Biochemist: The target is a UreE urease accessory N-terminal domain-containing protein from Acidianus: MKLIKKVGNEKELGTNNVTIVYADRQCFERLRCKIITEDGKEIIVNLRGISLNDGDIFETDEGKLVLIKRKPEEVIAFSLNDLSEAFKLGFELGNMHMRVMLRNNEVIIPTDMGKELLLEKLKEYKPYTKKEVFIPNLEPTVVMINF

The starting minibinder is: GKIVVVVIKVSDDEYDPYLDVYVYVFDEDGNFLYARAFYGDRDEDMDRLERILKNYKPNYIFIE

This is the structural model for those sequences.
């Protein structure tokens, strides 16, 4: 079935009579993807001029309501316990062109580029892994030419 | 100098036409310097793939 119309968001609407599905982060970024439900059904996302946000509710071409949630993914996290270490880590991540989710006392990065490669590169910052809904909220602003 | 590897993950699915491009940069000794991901659509982003290849000039390209 295909998504055809955004009808609202779960924050504004009741979630009764909706099918909940979990989509990868890339789906939210590309707006063209296929979501496979737990029962093996296919939901086709092809949105033009329509945003897709966590908790959005869509009507399908079959007349059903689908609530689209962000799927948790494995991430690398770093605790922010010291201002100097946080600055050094931020500088390293900026040099690596990383997308970052800054939350509470944690710096969080995605692993889709290579988890083990990132863990080794950043091991001095005592990284740990966990499952998280990764929503980047800090992007590299500019790749600066230092000279 | 640097060693640049590009990995291209391209869909053959009609309804999920992803084109994901990963760039990995290493120094002459093979130490990892940085990586970058470009998430895209095979039907819409081929021009961007060309620009990535021209900009990074990879030593190795892998297509999946």
């Amino acid at each position: 079935m295909k998504l055809i119309k955004k009808v609202g968001n779960e924050k504004e609407l009741g979630t009764n009579n909706v099918t909940i599905v979990y989509a990868d982060r890339q789906c939210f970024e590309r707006l063209r993807c296929k979501i496979i439900t737990e029962d093996g059904k296919e939901i086709i996302v092809n949105l033009r001029g329509i945003s897709l946000n966590d908790g959005d509710i869509f009507e399908t071409d079959e007349g059903k309501l689908v609530l689209i949630k962000r799927k948790p993914e494995e991430v690398i996290a770093f605790s922010l316990n010291d201002l100097s270490e946080a600055f050094k880590l931020g500088f390293e991540l900026g040099n690596m062109h990383m997308r970052v989710m800054l939350r509470n006392n944690e710096v969080i990065i995605p692993t889709d580029m290579g988890k083990e490669l990132l863990l080794e590169k950043l091991k001095e910052y005592k990284p740990y892994t966990k499952k998280e809904v990764f929503i980047p909220n800090l992007e590299p602003t500019v790749v600066m030419i230092n000279f | 100098g640097k060693i640049v590897v590009v990995v291209i993950k391209v869909s053959d699915d009609e309804y999920d036409p992803y084109l994901d491009v990963y760039v990995y940069v290493f120094d002459e000794d093979g130490n990892f310097l940085y990586a970058r991901a470009f998430y895209g659509d095979r039907d819409e982003d081929m021009d961007r793939l060309e620009r990535i290849l021209k900009n990074y000039k990879p030593n190795y390209i892998f297509i999946e």

All structures and binding outcomes here are computed predictions, not measurements. Is the design with Y24F, F32L and Y39R affinity-enhancing, affinity-reducing or affinity-neutral?

Structural biologist: Strongly affinity-reducing, by prediction. Binder Tyr24 loses the hydroxyl that bonds to target Met113's backbone, Phe32 shrinks beside target Leu117 and Lys121, and arginine replaces Tyr39, which hydrogen-bonds to target Asp112. No reliable pose emerges, and no single swap can be blamed.

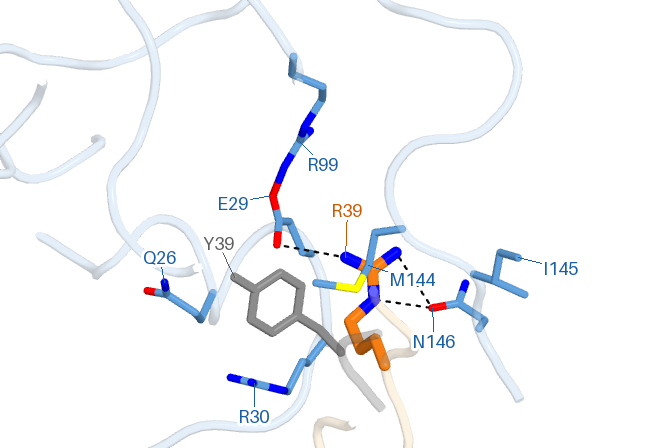
Y39R near target Glu29, Arg30 and Arg99, with the old side chain gray, the new one orange and target residues blue. In every panel, a dashed line is a polar contact in that particular model; the discussion ignores those that don't recur across predictions.

Biochemist: Sort Y24D with A37L: stronger binder, weaker binder or no change.

Structural biologist: A much weaker predicted binder, with no dependable placement. Binder Tyr24 and Ala37 originally rest against target Met113. A charge may suit that greasy surface poorly, or leucine may crowd it.

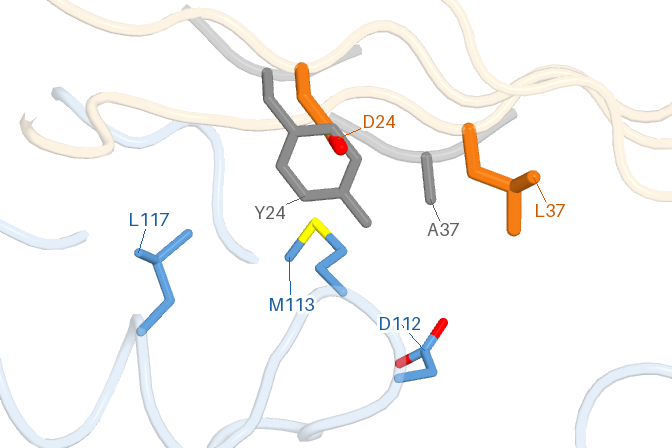
A37L and Y24D laid onto the earlier pose, beside target Asp112, Met113 and Leu117.

Biochemist: Is it a worse binder than the running best after D16S, Y34H, A35V and D41G?

Structural biologist: No, it is predicted to bind about the same, so the starting design stays. The binder shifts, losing salt bridges to target Arg32 and Lys34. New contacts may compensate: binder Ser16 hydrogen-bonds to target Arg32, binder His34 bonds to target Asn95's backbone, and binder Val35 nestles against target Met96 and Met113.

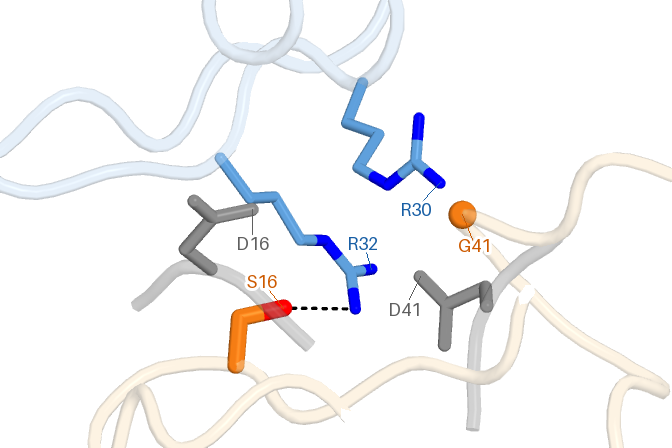
D16S and D41G near target Arg30 and Arg32, with the old binder laid onto the new pose.

Biochemist: What is your best estimate for F32E with E44D: does it strengthen, weaken or preserve binding?

Structural biologist: Weakens it greatly, by this estimate. Binder Phe32 lies against target Leu117 and Lys121, where glutamate probably replaces a ring poorly. Shortening binder Glu44 might also strain its salt bridge to target Arg32, but the new pose is too uncertain to tell.

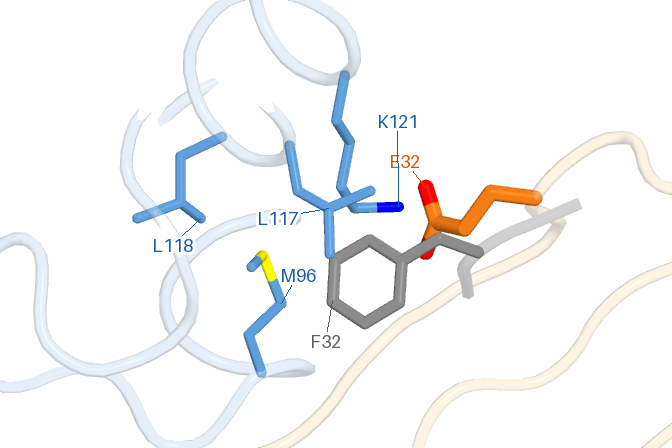
F32E beside target Leu117, Leu118 and Lys121.

Biochemist: Would G40L with E44L hurt the binder's grip?

Structural biologist: No, it is predicted to improve it, and both swaps enter the running best. Binder Leu44 trades a salt bridge with target Arg32 for packing, plausibly along arginine's hydrocarbon stem. Binder Leu40, like the glycine before it, only grazes target Arg30, though it may favor the strand. Either swap could be responsible.

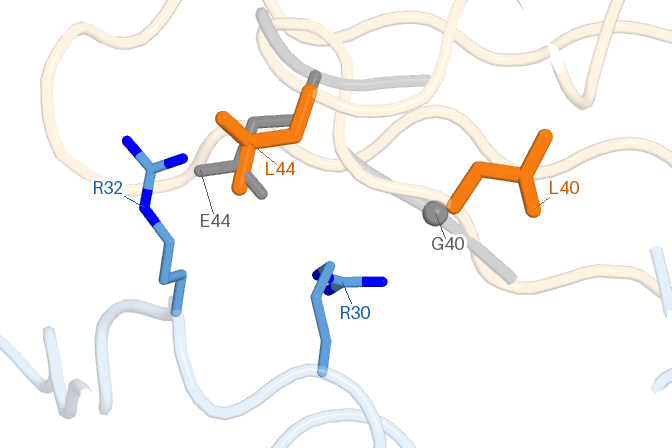
E44L and G40L beside target Arg30 and Arg32.

Biochemist: Do F38Y, L44D, R48D and R51K do anything to binding at all?

Structural biologist: Yes, they sharply weaken predicted binding. Binder positions 38 and 48 leave target Phe147, for target His97 and Ile145 respectively, though binder Lys51 still reaches it. Binder Asp44 exchanges packing for a salt bridge to target Arg32. Uncovering Phe147's ring may be part of the cost.

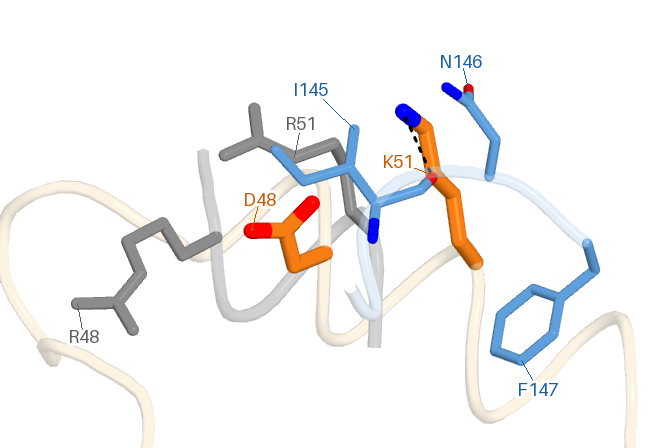
R51K and R48D near target Ile145, Asn146 and Phe147.

Biochemist: How would you categorise the effect of Y22L, F32L, L33G and D41S on affinity?

Structural biologist: Affinity-reducing, in the model. Binder Leu22 still meets target Met113, and the binder backbone at 32 and 33 bonds to target Lys121. But Leu32 no longer covers target Leu117, and binder Ser41 gives up the salt bridge to target Arg32. The losses apparently outweigh the gains.

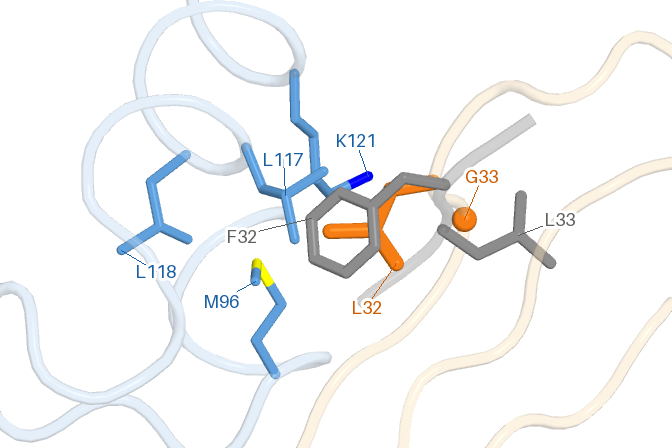
F32L and L33G near target Met96, Leu117 and Lys121.

Biochemist: Which bin takes Y15D with M46A: stronger, weaker or no change?

Structural biologist: Essentially no predicted change, so neither swap is kept. Binder Asp15 leans on target Ile44 as the tyrosine does, suggesting the ring is dispensable. Binder position 46 makes no lasting target contact either way.

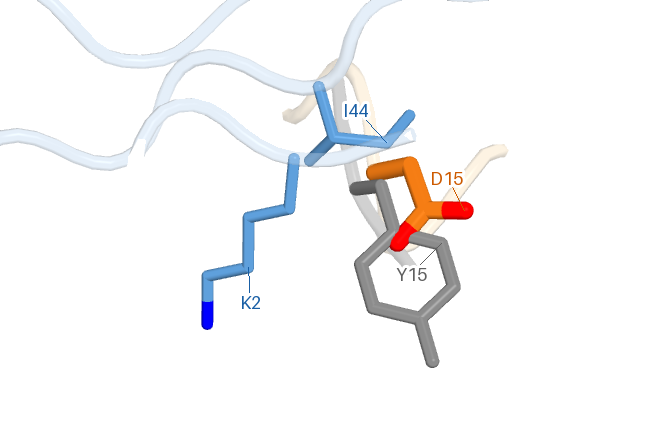
Y15D near target Lys2 and Ile44.

Biochemist: Does the design with D20E, R36Q and L44I bind worse than the running best?

Structural biologist: Yes, far worse, by prediction. In a shifted pose, binder position 20 loses its salt bridge to target Arg30 and sits near target Asp112, whose like charge probably repels it. Binder Gln36 trades target His97 for a bond to Asn95's backbone, and binder Ile44 lets go of target Arg32.

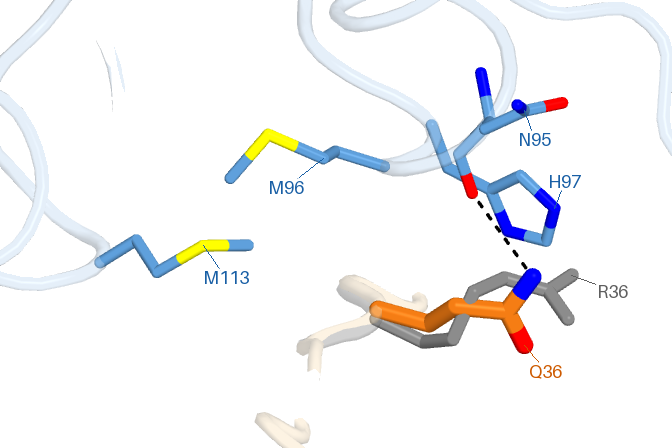
R36Q near target Asn95 and His97, with the old binder laid onto the new pose.

Biochemist: Would you estimate that A37R, L40K and D41K strengthen, weaken or preserve binding?

Structural biologist: Weaken it severely, by this estimate. Binder Asp41's charge is reversed beside its partner, target Arg32, and position 40 turns positive near target Arg30. Repulsion seems likely, as does crowding by binder Arg37, but there is no trustworthy pose to confirm either.

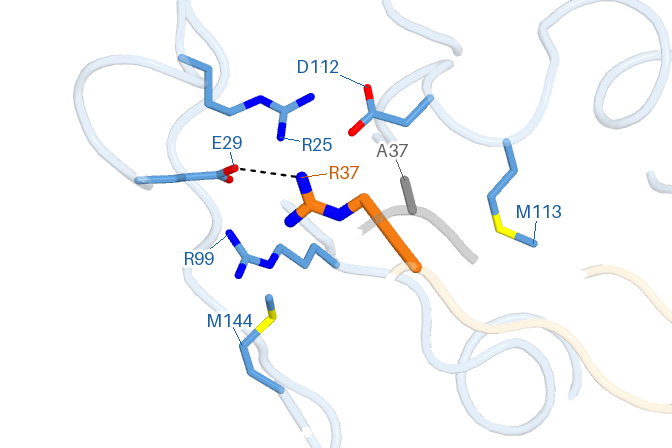
A37R near target Arg99, Asp112 and Met113.

Biochemist: Would V6A, Y15D and Y34S loosen the grip?

Structural biologist: No, they are predicted to tighten it, and all three join the running best. Binder Asp15 keeps target Ile44, binder Ser34 keeps target Met96 but releases His97, and binder position 6 stays off the interface. Binder Arg36 gains a bond to target Ile145's backbone, which may help, though the contacts single out no swap.

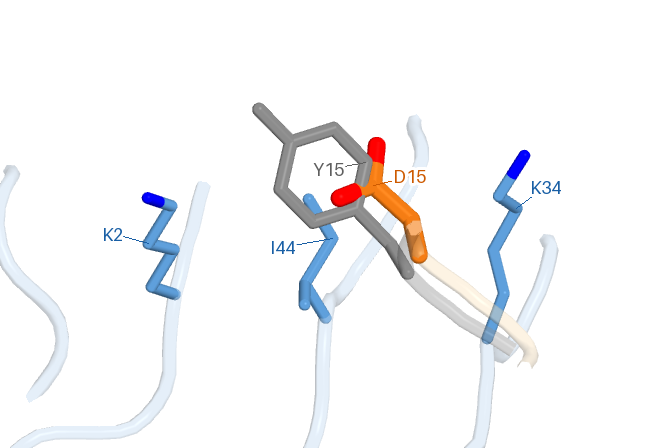
Y15D near target Lys2, Lys34 and Ile44.

Biochemist: Do D13Y, D15M and F32E affect binding at all?

Structural biologist: Yes, modelled binding weakens greatly, and the placement becomes uncertain. Tyrosine cannot keep binder Asp13's salt bridge to target Lys34, and glutamate again replaces the ring lying on target Met96, Leu117 and Leu118. What binder Met15 does near target Ile44 is unclear.

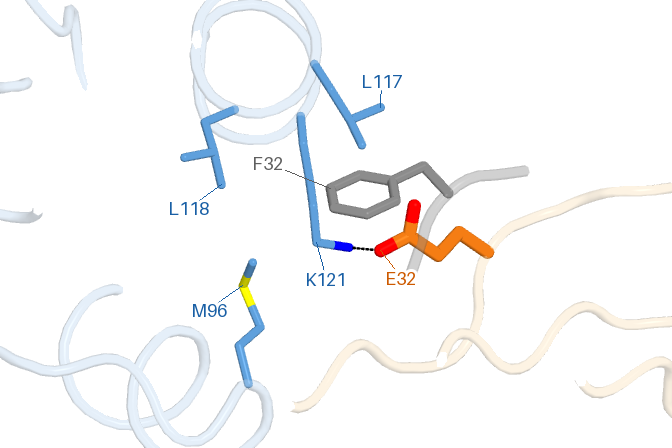
F32E among target Met96, Leu117, Leu118 and Lys121.

Biochemist: Categorise L33F, R36K and D41A: enhancing, reducing or neutral.

Structural biologist: Strongly reducing for predicted affinity. Alanine removes binder Asp41's salt bridge to target Arg32, and lysine may miss binder Arg36's bond to target Ile145. Phenylalanine adds bulk where binder Leu33 only skims the target. Without a credible pose, these explanations are tentative.

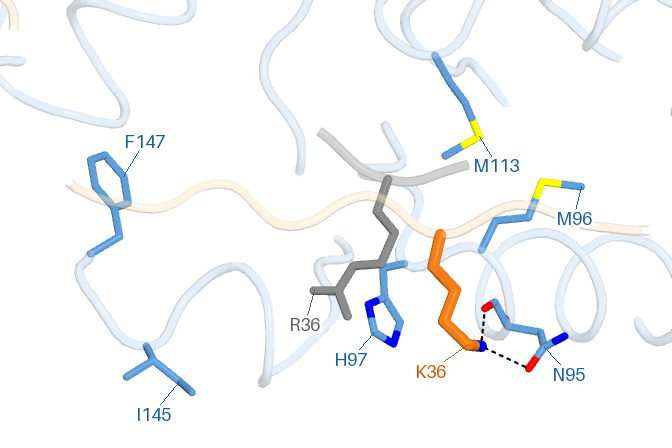
R36K near target His97, Ile145 and Phe147.

Biochemist: Where do Y39F, D41N and R51K fall: stronger, weaker or no change?

Structural biologist: Much weaker, as computed. The binder moves, and its Phe39, lacking the hydroxyl that bonds to target Asp112, lies against target Arg99. Binder Asn41 loses target Arg32, while binder Lys51 settles on target Phe147. Losing both polar anchors may explain the movement.

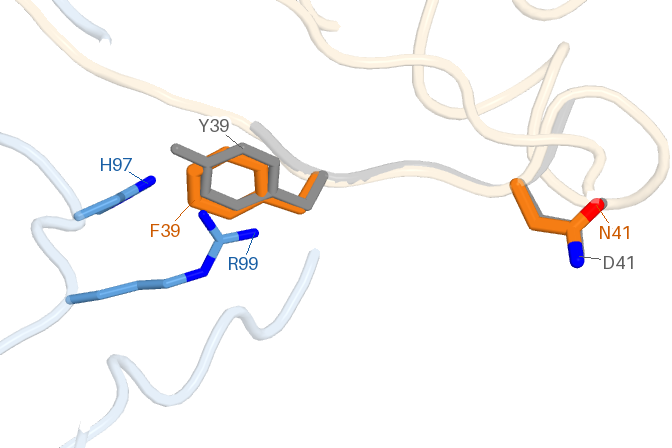
Y39F and D41N with target His97 and Arg99, the old binder laid onto the new pose.

Biochemist: What is your estimate for R36K, Y39L and L40E: strengthened, weakened or preserved?

Structural biologist: Greatly weakened, by this estimate. The pose shifts, with binder Lys36 bonding to the target backbone at Asn95 instead of Ile145. Binder Leu39 cannot hydrogen-bond to target Asp112, and binder Glu40 merely brushes target Arg30 despite their opposite charges.

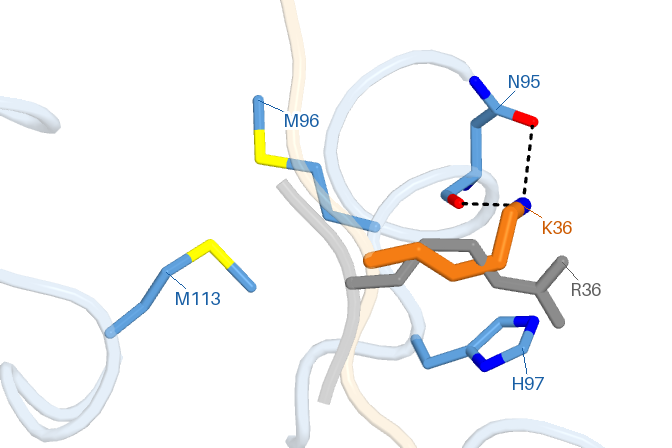
R36K near target Asn95, Met96 and His97, with the old binder laid onto the new pose.

Biochemist: Would K2E, A37P, M46A and N55Y hurt the grip?

Structural biologist: No, predicted binding improves, making this the running best. Binder Pro37 presses on target Met113, which alanine hardly reaches, and binder Tyr55 covers target Ile145 as well as Phe147. Binder Tyr22 gains a bond to target Asp112, while binder Arg36 leaves target His97. Binder positions 2 and 46 stay off the interface. Fuller nonpolar packing plausibly helps, though no swap is isolated.

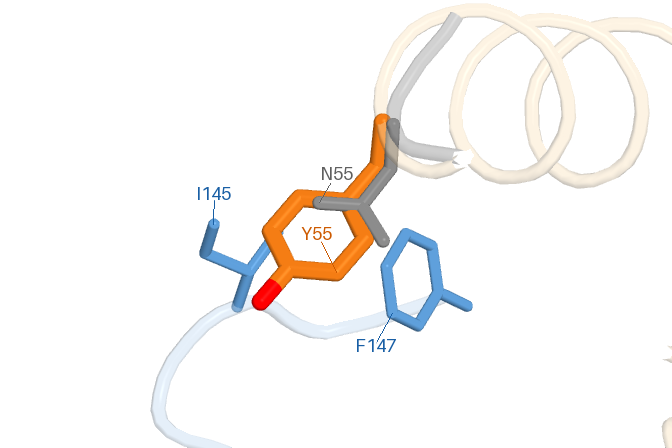
N55Y beside target Ile145 and Phe147.

Biochemist: Which design is best overall?

Structural biologist: That one, predicted to bind far better than the start. It carries K2E, V6A, Y15D, Y34S, A37P, G40L, E44L, M46A and N55Y: GEIVVAVIKVSDDEDDPYLDVYVYVFDEDGNFLSARPFYLDRDLDADRLERILKYYKPNYIFIE

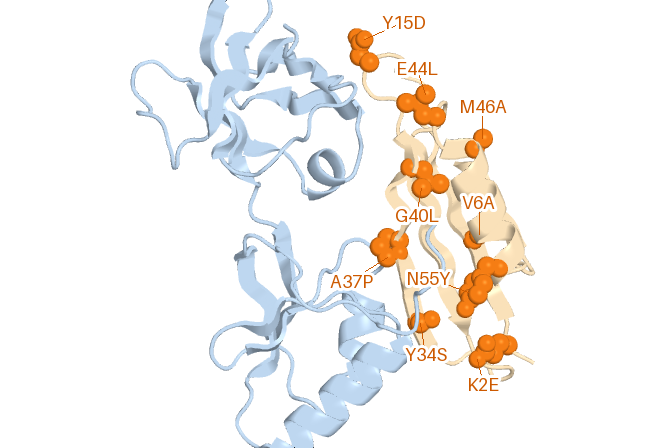
The final complex, with the target pale blue, the binder pale orange and side chains that differ from the start as orange spheres.

Biochemist: What does this target want from a binder?

Structural biologist: The predictions favor acidic side chains facing its basic patch: binder Asp13 with target Lys34, binder Asp20 with target Arg30, and binder Asp41 and Asp43 with target Arg32, which also accepts packing from binder Leu44.

They favor tyrosines at binder positions 22, 24 and 39, combining packing with hydrogen bonds around target Asp112 and Met113. They also favor covering nonpolar surfaces: binder Phe32 on target Leu117 and Leu118, binder Pro37 on target Met113, and binder Phe38, Arg48, Arg51, Ile52 and Tyr55 around target Phe147.

They disfavor replacing binder Tyr24, Phe32, Arg36 or Tyr39, or adding positive charge near the basic patch. Losing binder Asp41 usually accompanies weaker predicted binding, though one shifted design tolerates it. Since the swaps all come in groups, each preference remains an inference.